Target, large ribosomal subunit protein eL22 from Cyanidiaceae: MLAKTKKGSGTKKASNRRFVLDCSAPVGDAILDTASLEKFLQDRIKVNGKVGQLGDVVAVTRDGRTRITVLTRVPFSKRYLKYLAKKYLKKQQLRDFLRVVATGPDTYELRYFSIHDEDVEKDQEDMEDEE

Starting design, a 94-residue minibinder: MIEEAKRKARELERIVRDERGSLEEFERVAREAVEIMRREAIAPTYRRLFELMEEVLEAIREMEGKRGYRRFFRRAGRHFIKFLELIIRLAEER

The site comprised the target's Asp29 to Ile31, Gln92 to Phe97, and Tyr112 to His116, mostly in loops, with Tyr112 on a strand. The binder faced it with helices 3 and 4 and the loop before helix 3. All structures and changes in binding described here were predicted, not measured. Each trial was built on and compared with the template, the best design up to that point, which at first was the starting design.

In trial 1, introducing Leu52→Phe, Arg75→Ala and Arg89→Lys into the binder decreased its predicted affinity for the target. In the template, Leu52 on helix 3 lay against the target's Tyr112. On helix 4, Arg75 grazed the target's Ile115, and Arg89 hydrogen-bonded to the backbone of Gln92 and Gln93 and to the Gln93 side chain. Lysine keeps the charge but lacks arginine's broad hydrogen-bonding head, a possible cost. The variant could not be placed reliably, so its contacts were unknown.

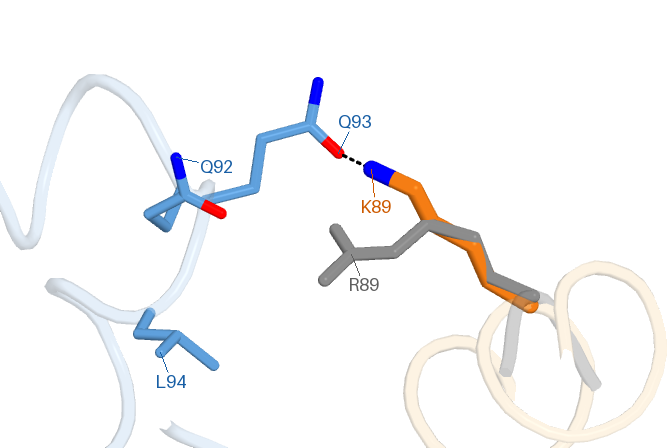
Arg89→Lys by the target's Gln92, Gln93 and Leu94, with the old side chain gray, the new one orange and target residues blue. In every panel, a dashed line is a polar contact in that particular model; the text goes by what most predictions agree on, which may be fewer bonds.

In trial 2, Phe72→Met and Arg89→Tyr made predicted binding weaker. Phe72 on helix 4 had rested on the target's Ile115. Methionine traded that rigid ring for a flexible chain, and tyrosine was unlikely to reproduce the hydrogen bonds of Arg89. No dependable pose emerged to show which mattered.

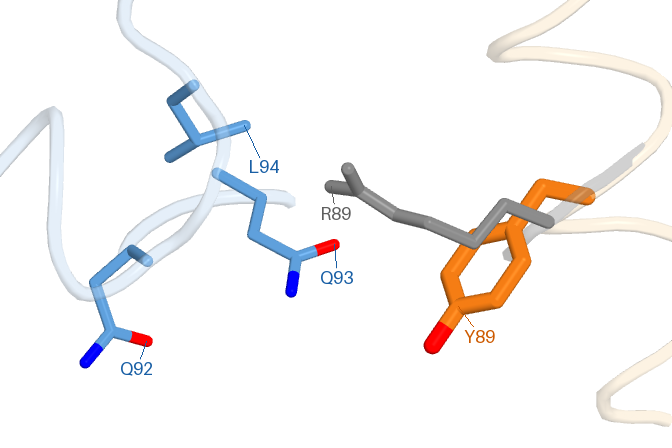
Arg89→Tyr beside the target's Gln92, Gln93 and Leu94.

The takeaway from trial 3, Leu49→Gln with Ala76→Pro, was that modelled binding deteriorated sharply. Leu49 on helix 3 had met the target's Tyr112, and Ala76 on helix 4 its Ile115. Glutamine made a nonpolar contact polar, while proline tends to break helices. Either could have been responsible, and the binder's position was unresolved.

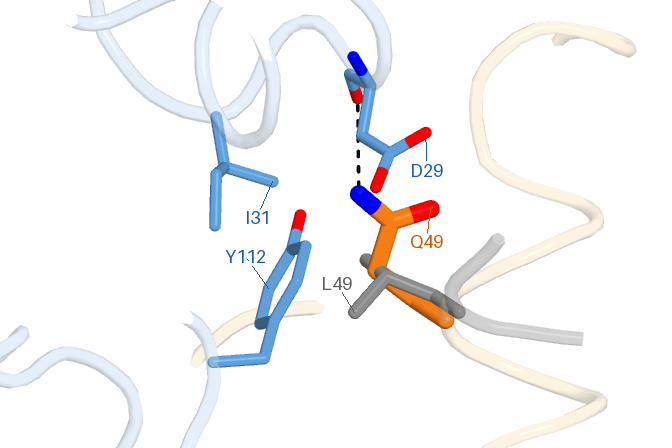
Leu49→Gln with the target's Asp29, Ile31 and Tyr112.

In trial 4, introducing Leu86→Trp and Arg89→Ser lowered the predicted affinity. Leu86 on helix 4 had sat against the target's Phe97. Tryptophan may have been too bulky there, and serine too short to reach Gln92 and Gln93, though the complex was too uncertain to confirm either idea.

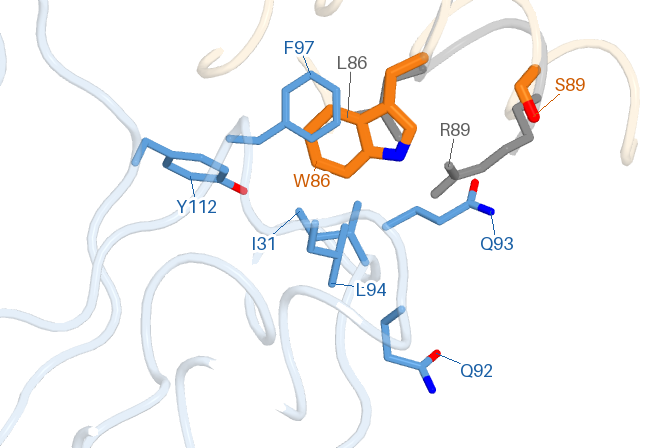
Leu86→Trp and Arg89→Ser near the target's Gln92, Gln93, Leu94 and Phe97.

In trial 5, Lys82→Trp, Phe83→Val and Leu86→Val made computed binding much weaker. All three original helix 4 residues had touched the target's Phe97, and Lys82 had also formed a salt bridge with Asp96. The changes removed that positive charge and put in two short, β-branched side chains that suit helices poorly. Without a trustworthy pose, their effects could not be separated.

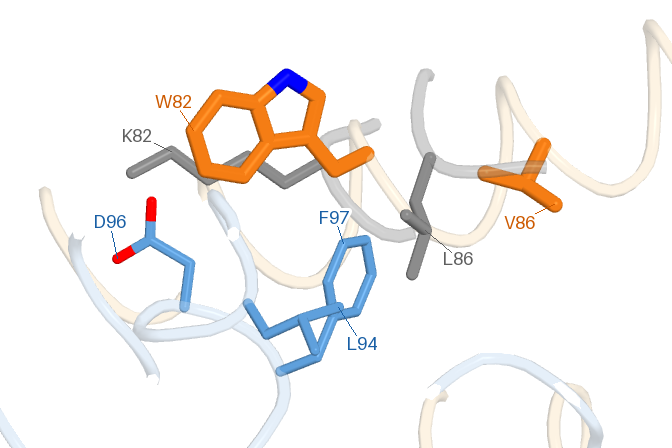
Lys82→Trp and Leu86→Val by the target's Leu94, Asp96 and Phe97.

For trial 6, Arg75→Tyr with Phe83→Asp, the takeaway was that predicted binding held about steady. Tyr75 settled against the target's Ile115, which arginine had only brushed, whereas Asp83 kept little of the old contact with Phe97. A gain and a loss may have cancelled, or neither mattered much. The starting design remained the template.

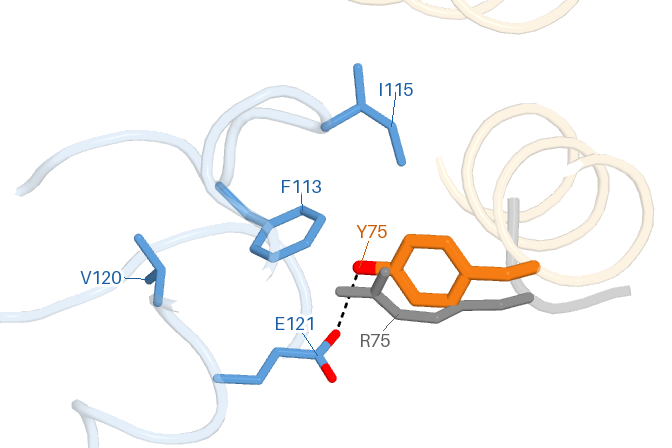
Arg75→Tyr with the target's Phe113, Ile115, Val120 and Glu121.

In trial 7, introducing Thr45→Tyr and Arg89→Leu reduced the modelled affinity. Thr45, in the binder's loop, had skimmed the target's Asp29 and Ala30, where a large ring might not have fitted. Leucine's side chain could make none of arginine's hydrogen bonds to Gln92 and Gln93. The new contacts could not be established.

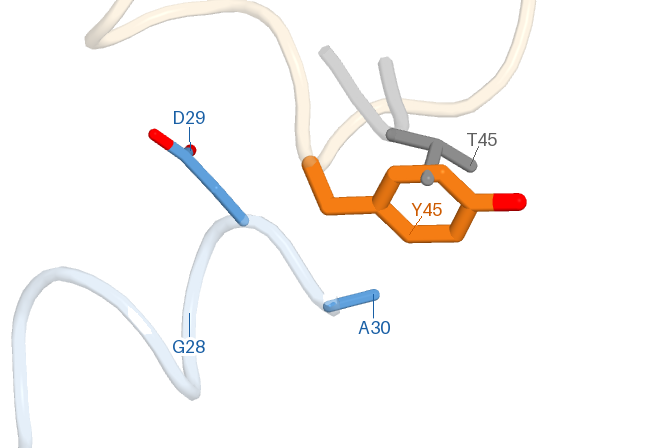
Thr45→Tyr next to the target's Gly28, Asp29 and Ala30.

In trial 8, Lys82→Phe and Arg89→Leu made predicted binding far weaker. Nonpolar side chains replaced the binder's partners for both Asp96 and Gln93 on the target. No reliable arrangement was found, but the result suggested that this polar stretch was poorly served by hydrophobic surface alone.

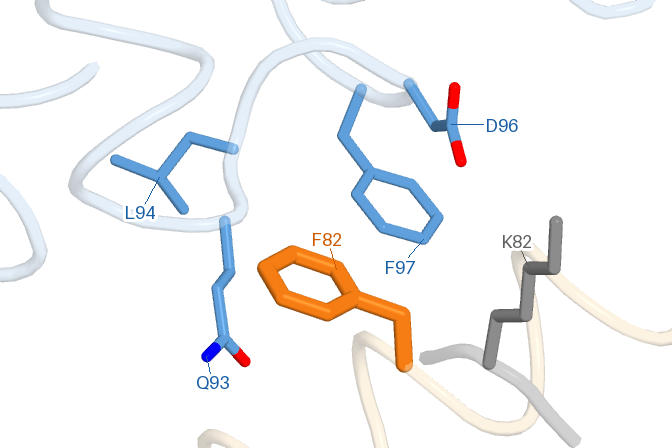
Lys82→Phe by the target's Gln93, Leu94, Asp96 and Phe97.

The takeaway from trial 9, Ala59→Asn with Leu86→Ile, was a steep fall in computed binding. Ala59 on helix 3 had lain at the edge of the target's Ile115, and Leu86 against Phe97. Isoleucine matches leucine in size but branches nearer the backbone, and both new residues favor helices less than the old ones. The pose was uncertain, and the size of the loss went unexplained.

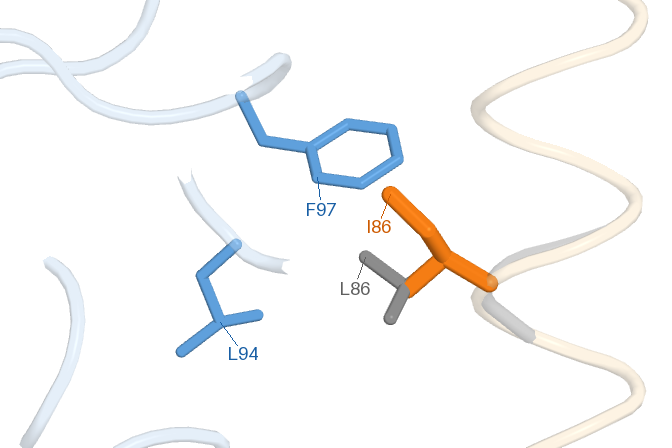
Leu86→Ile, with the variant laid onto the earlier design's pose, beside the target's Leu94 and Phe97.

In trial 10, introducing Pro44→Gly, Met63→Glu and His79→Phe increased the predicted affinity. Position 44 in the loop and position 63 on helix 3 had no lasting contact with the target before or after. On helix 4, His79 had touched Phe113, whereas Phe79 spread across the target's Phe113, Ser114 and Ile115. A larger nonpolar ring on this largely hydrophobic stretch was the likeliest explanation, although it was not tested alone. This variant became the template.

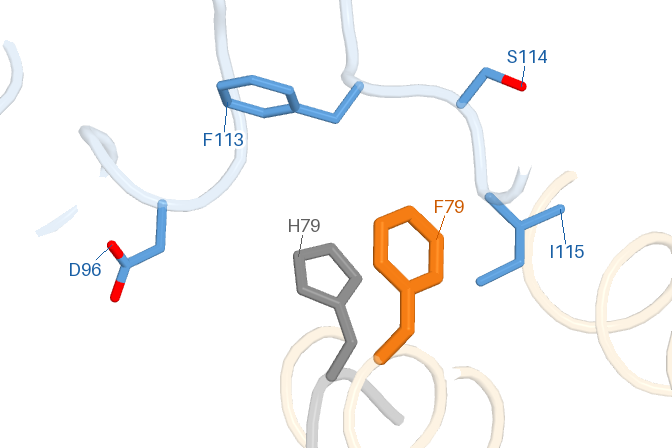
His79→Phe with the target's Asp96, Phe113, Ser114 and Ile115.

In trial 11, Leu52→Glu and Ala76→Ile made modelled binding much weaker. Glutamate put a charge where leucine had covered the target's Tyr112, and isoleucine added bulk where alanine had met Ile115. Both were plausible penalties, but the variant had no dependable placement.

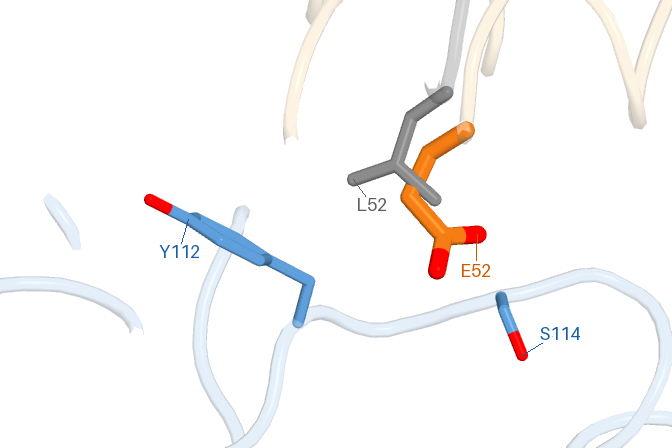
Leu52→Glu near the target's Tyr112 and Ser114.

For trial 12, Tyr46→Phe, Arg71→Phe and Phe79→Met, the takeaway was little difference in predicted binding. Phe46, in the loop, kept tyrosine's contact with the target's Ile31 and showed a backbone-to-backbone hydrogen bond with Asp29, so the hydroxyl seemed dispensable. Position 71 on helix 4 made no lasting contact either way. Met79 held the target's Ser114 and Ile115 but lost Phe113, suggesting that another nonpolar side chain could do much of the ring's work. The template was unchanged.

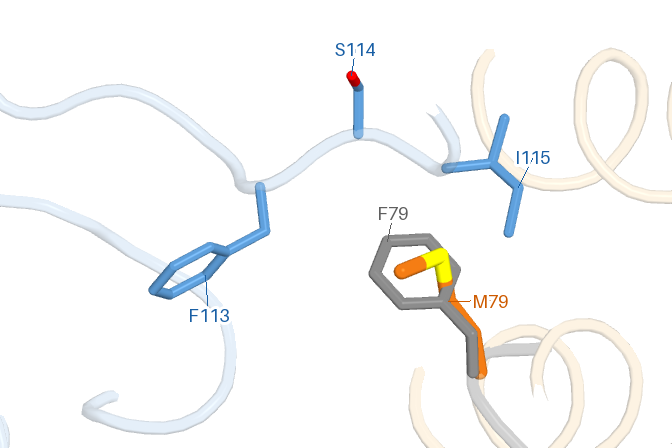
Phe79→Met by the target's Phe113, Ser114 and Ile115.

In trial 13, introducing Thr45→Ala and Leu52→Val raised the computed affinity. Ala45 gave up a faint contact with the target's Ala30, and Val52 lay against Tyr112 as leucine had. Elsewhere, the binder's Leu86 lost contact with Leu94, while Arg89 lost its hydrogen bond to the Gln92 backbone and its packing against Gln93. These contacts did not explain the gain. Both changes were carried into the new template.

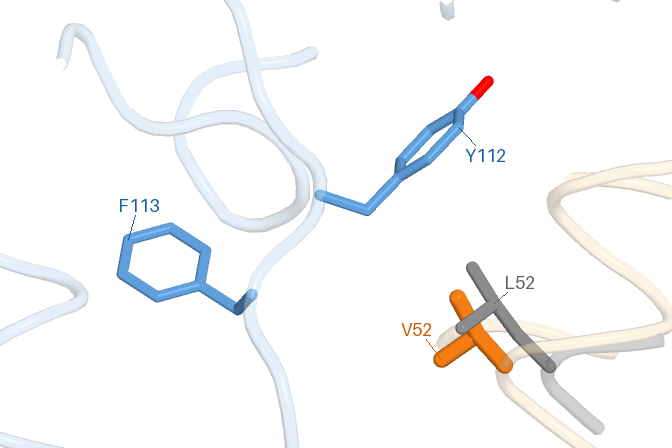
Leu52→Val beside the target's Tyr112 and Phe113.

In trial 14, Arg47→Pro, Phe79→Glu and Arg89→Lys made predicted binding weaker. Near the start of helix 3, the backbone of Arg47 had hydrogen-bonded to the target's Asp29. Proline has no backbone NH to donate, and it only grazed Gly28 and Asp29. Glu79 kept Phe113 but lost Ser114 and Ile115, and Lys89 brushed Gln93 without arginine's hydrogen bonds. The binder's Tyr46 shifted from Ile31 to Asp29, which Arg48 also met, apparently without making up the losses.

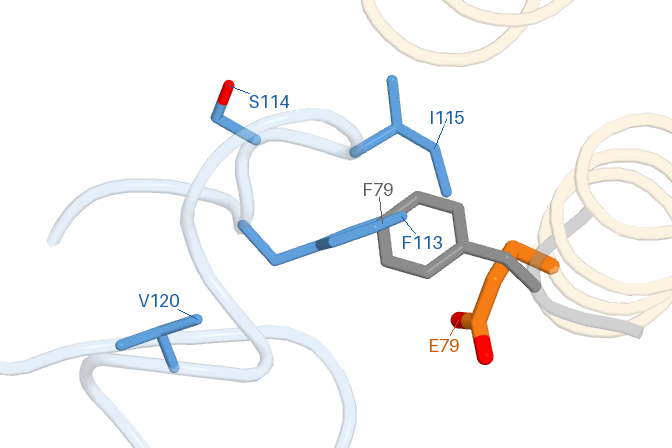
Phe79→Glu with the target's Phe113, Ser114, Ile115 and Val120.

The takeaway from trial 15, Ala76→Met with Leu90→Phe, was that modelled binding deteriorated. On helix 4, Phe90 kept leucine's contact with the target's Ile31 and added Leu94, and the binder's Leu49 also reached Ile31. Met76, however, had less contact with Ile115 than alanine had, and the binder's Phe79 came away from Ser114. The longer side chain at 76 may have disturbed the fit enough to outweigh the added contacts.

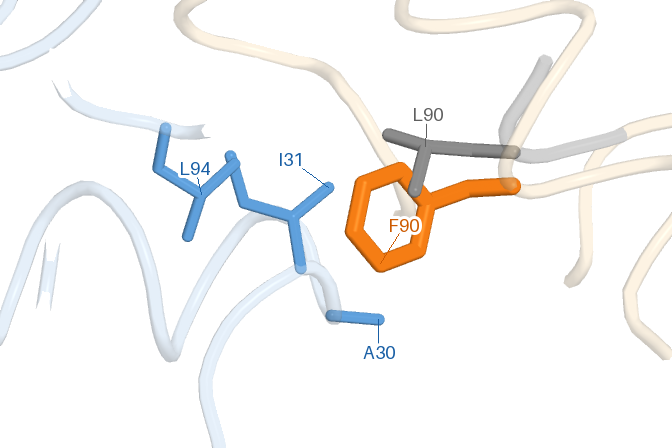
Leu90→Phe by the target's Ala30, Ile31 and Leu94.

In trial 16, introducing Ala59→Ser and Leu90→Tyr increased the predicted affinity. Ser59 skimmed the target's Ile115 and His116 just as alanine had. Like Phe90, Tyr90 lay against Ile31 and Leu94, with Leu49 again reaching Ile31, but it also hydrogen-bonded to the Ile31 backbone. A ring tipped with a hydroxyl seemed well suited to nonpolar side chains beside an accessible backbone. The hydroxyl's share was uncertain, since the two aromatic variants had different accompanying changes. This design became the template.

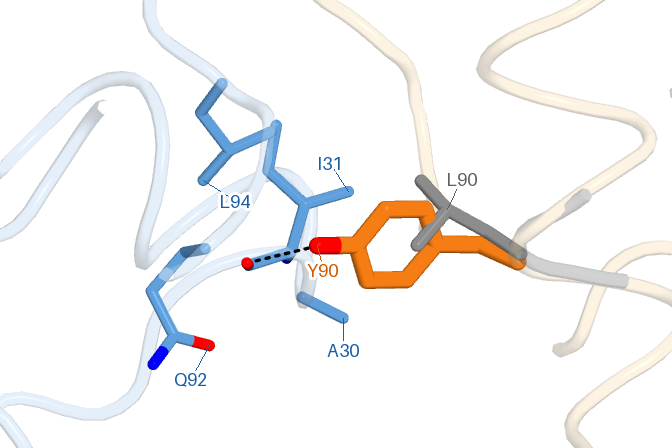
Leu90→Tyr with the target's Ala30, Ile31, Gln92 and Leu94.

In trial 17, Gly44→Arg and Ala76→Glu made computed binding far weaker. Arg44 lost glycine's slight touch on the target's Gly28. Glu76 still met Ile115, but placed a charge against that nonpolar side chain, and the binder's Phe72 lost its own contact there. The binder's Lys82 regained a salt bridge with Asp96 that the template lacked, which was evidently not enough.

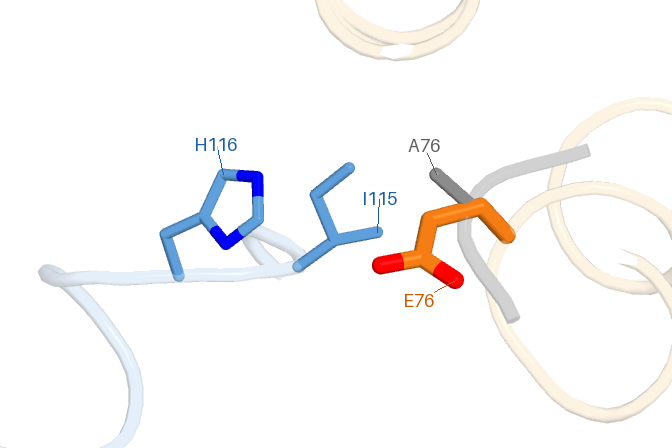
Ala76→Glu beside the target's Ile115 and His116.

For trial 18, Ala76→Val with Lys82→Arg, the takeaway was a large drop in predicted binding. Arg82 kept the contact with the target's Phe97 and added a salt bridge to Asp96. Val76 still touched Ile115, but the binder's Phe72 lost that residue, Arg75 lost a hydrogen bond to its backbone, and Phe79 lost Ser114. Even a modest enlargement at 76 may have displaced the neighboring contacts.

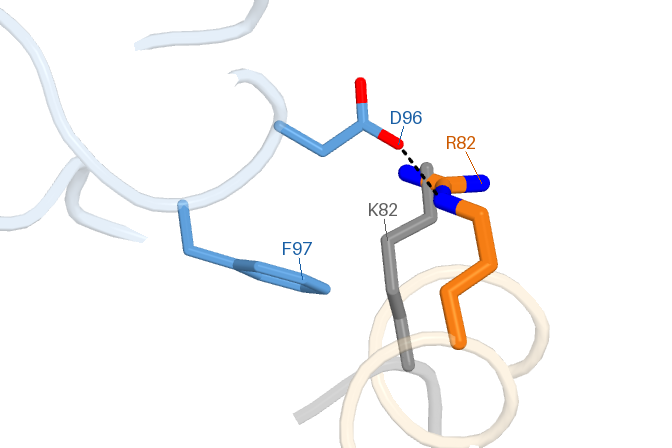
Lys82→Arg by the target's Asp96 and Phe97.

The best design overall came from trial 16 and carried Pro44→Gly, Thr45→Ala, Leu52→Val, Ala59→Ser, Met63→Glu, His79→Phe and Leu90→Tyr. It was predicted to bind far better than the starting design, with a confidently modelled interface.

Final design: MIEEAKRKARELERIVRDERGSLEEFERVAREAVEIMRREAIAGAYRRLFEVMEEVLESIREEEGKRGYRRFFRRAGRFFIKFLELIIRYAEER

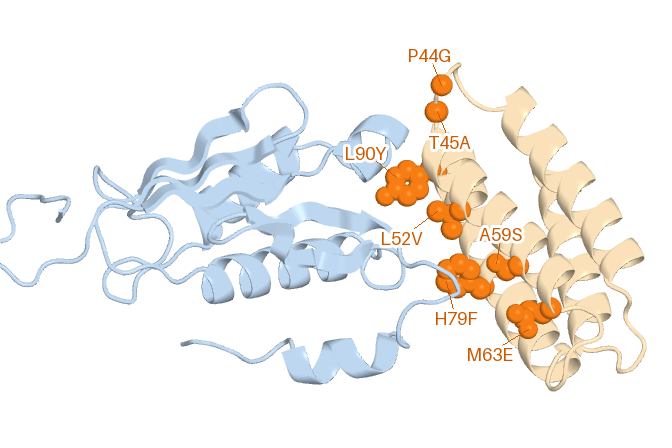
The whole final complex, with the target pale blue, the binder pale orange and side chains that differ from the start as orange spheres.

Since no change was tested alone, the preferences were inferred from combinations. The predictions favored close nonpolar contact along the target's Tyr112 to Ile115: Leu49 and a compact Val52 against Tyr112, Phe72 and a small Ala76 against Ile115, and phenylalanine, or possibly methionine, at 79. Around the target's Ile31, Leu94 and Phe97, they favored Leu86 and Tyr90, the latter combining ring contact with a hydrogen bond to the backbone. Binder positions 75 and 83 seemed more forgiving. Polar anchoring came from Arg89 at the target's Gln93 and from the backbone of binder residues 46 to 49 at Asp29, with an aromatic ring at 46 against Ile31.

The predictions argued against replacing Ala76, Leu86 or Arg89, since every variant that did so lost ground. The same held for Lys82, although a salt bridge to the target's Asp96 was neither present in the best design nor enough to rescue others. They also disfavored glutamate at 52 or 79, phenylalanine at 52, glutamine at 49, and proline where a helix or a backbone hydrogen bond needed an NH.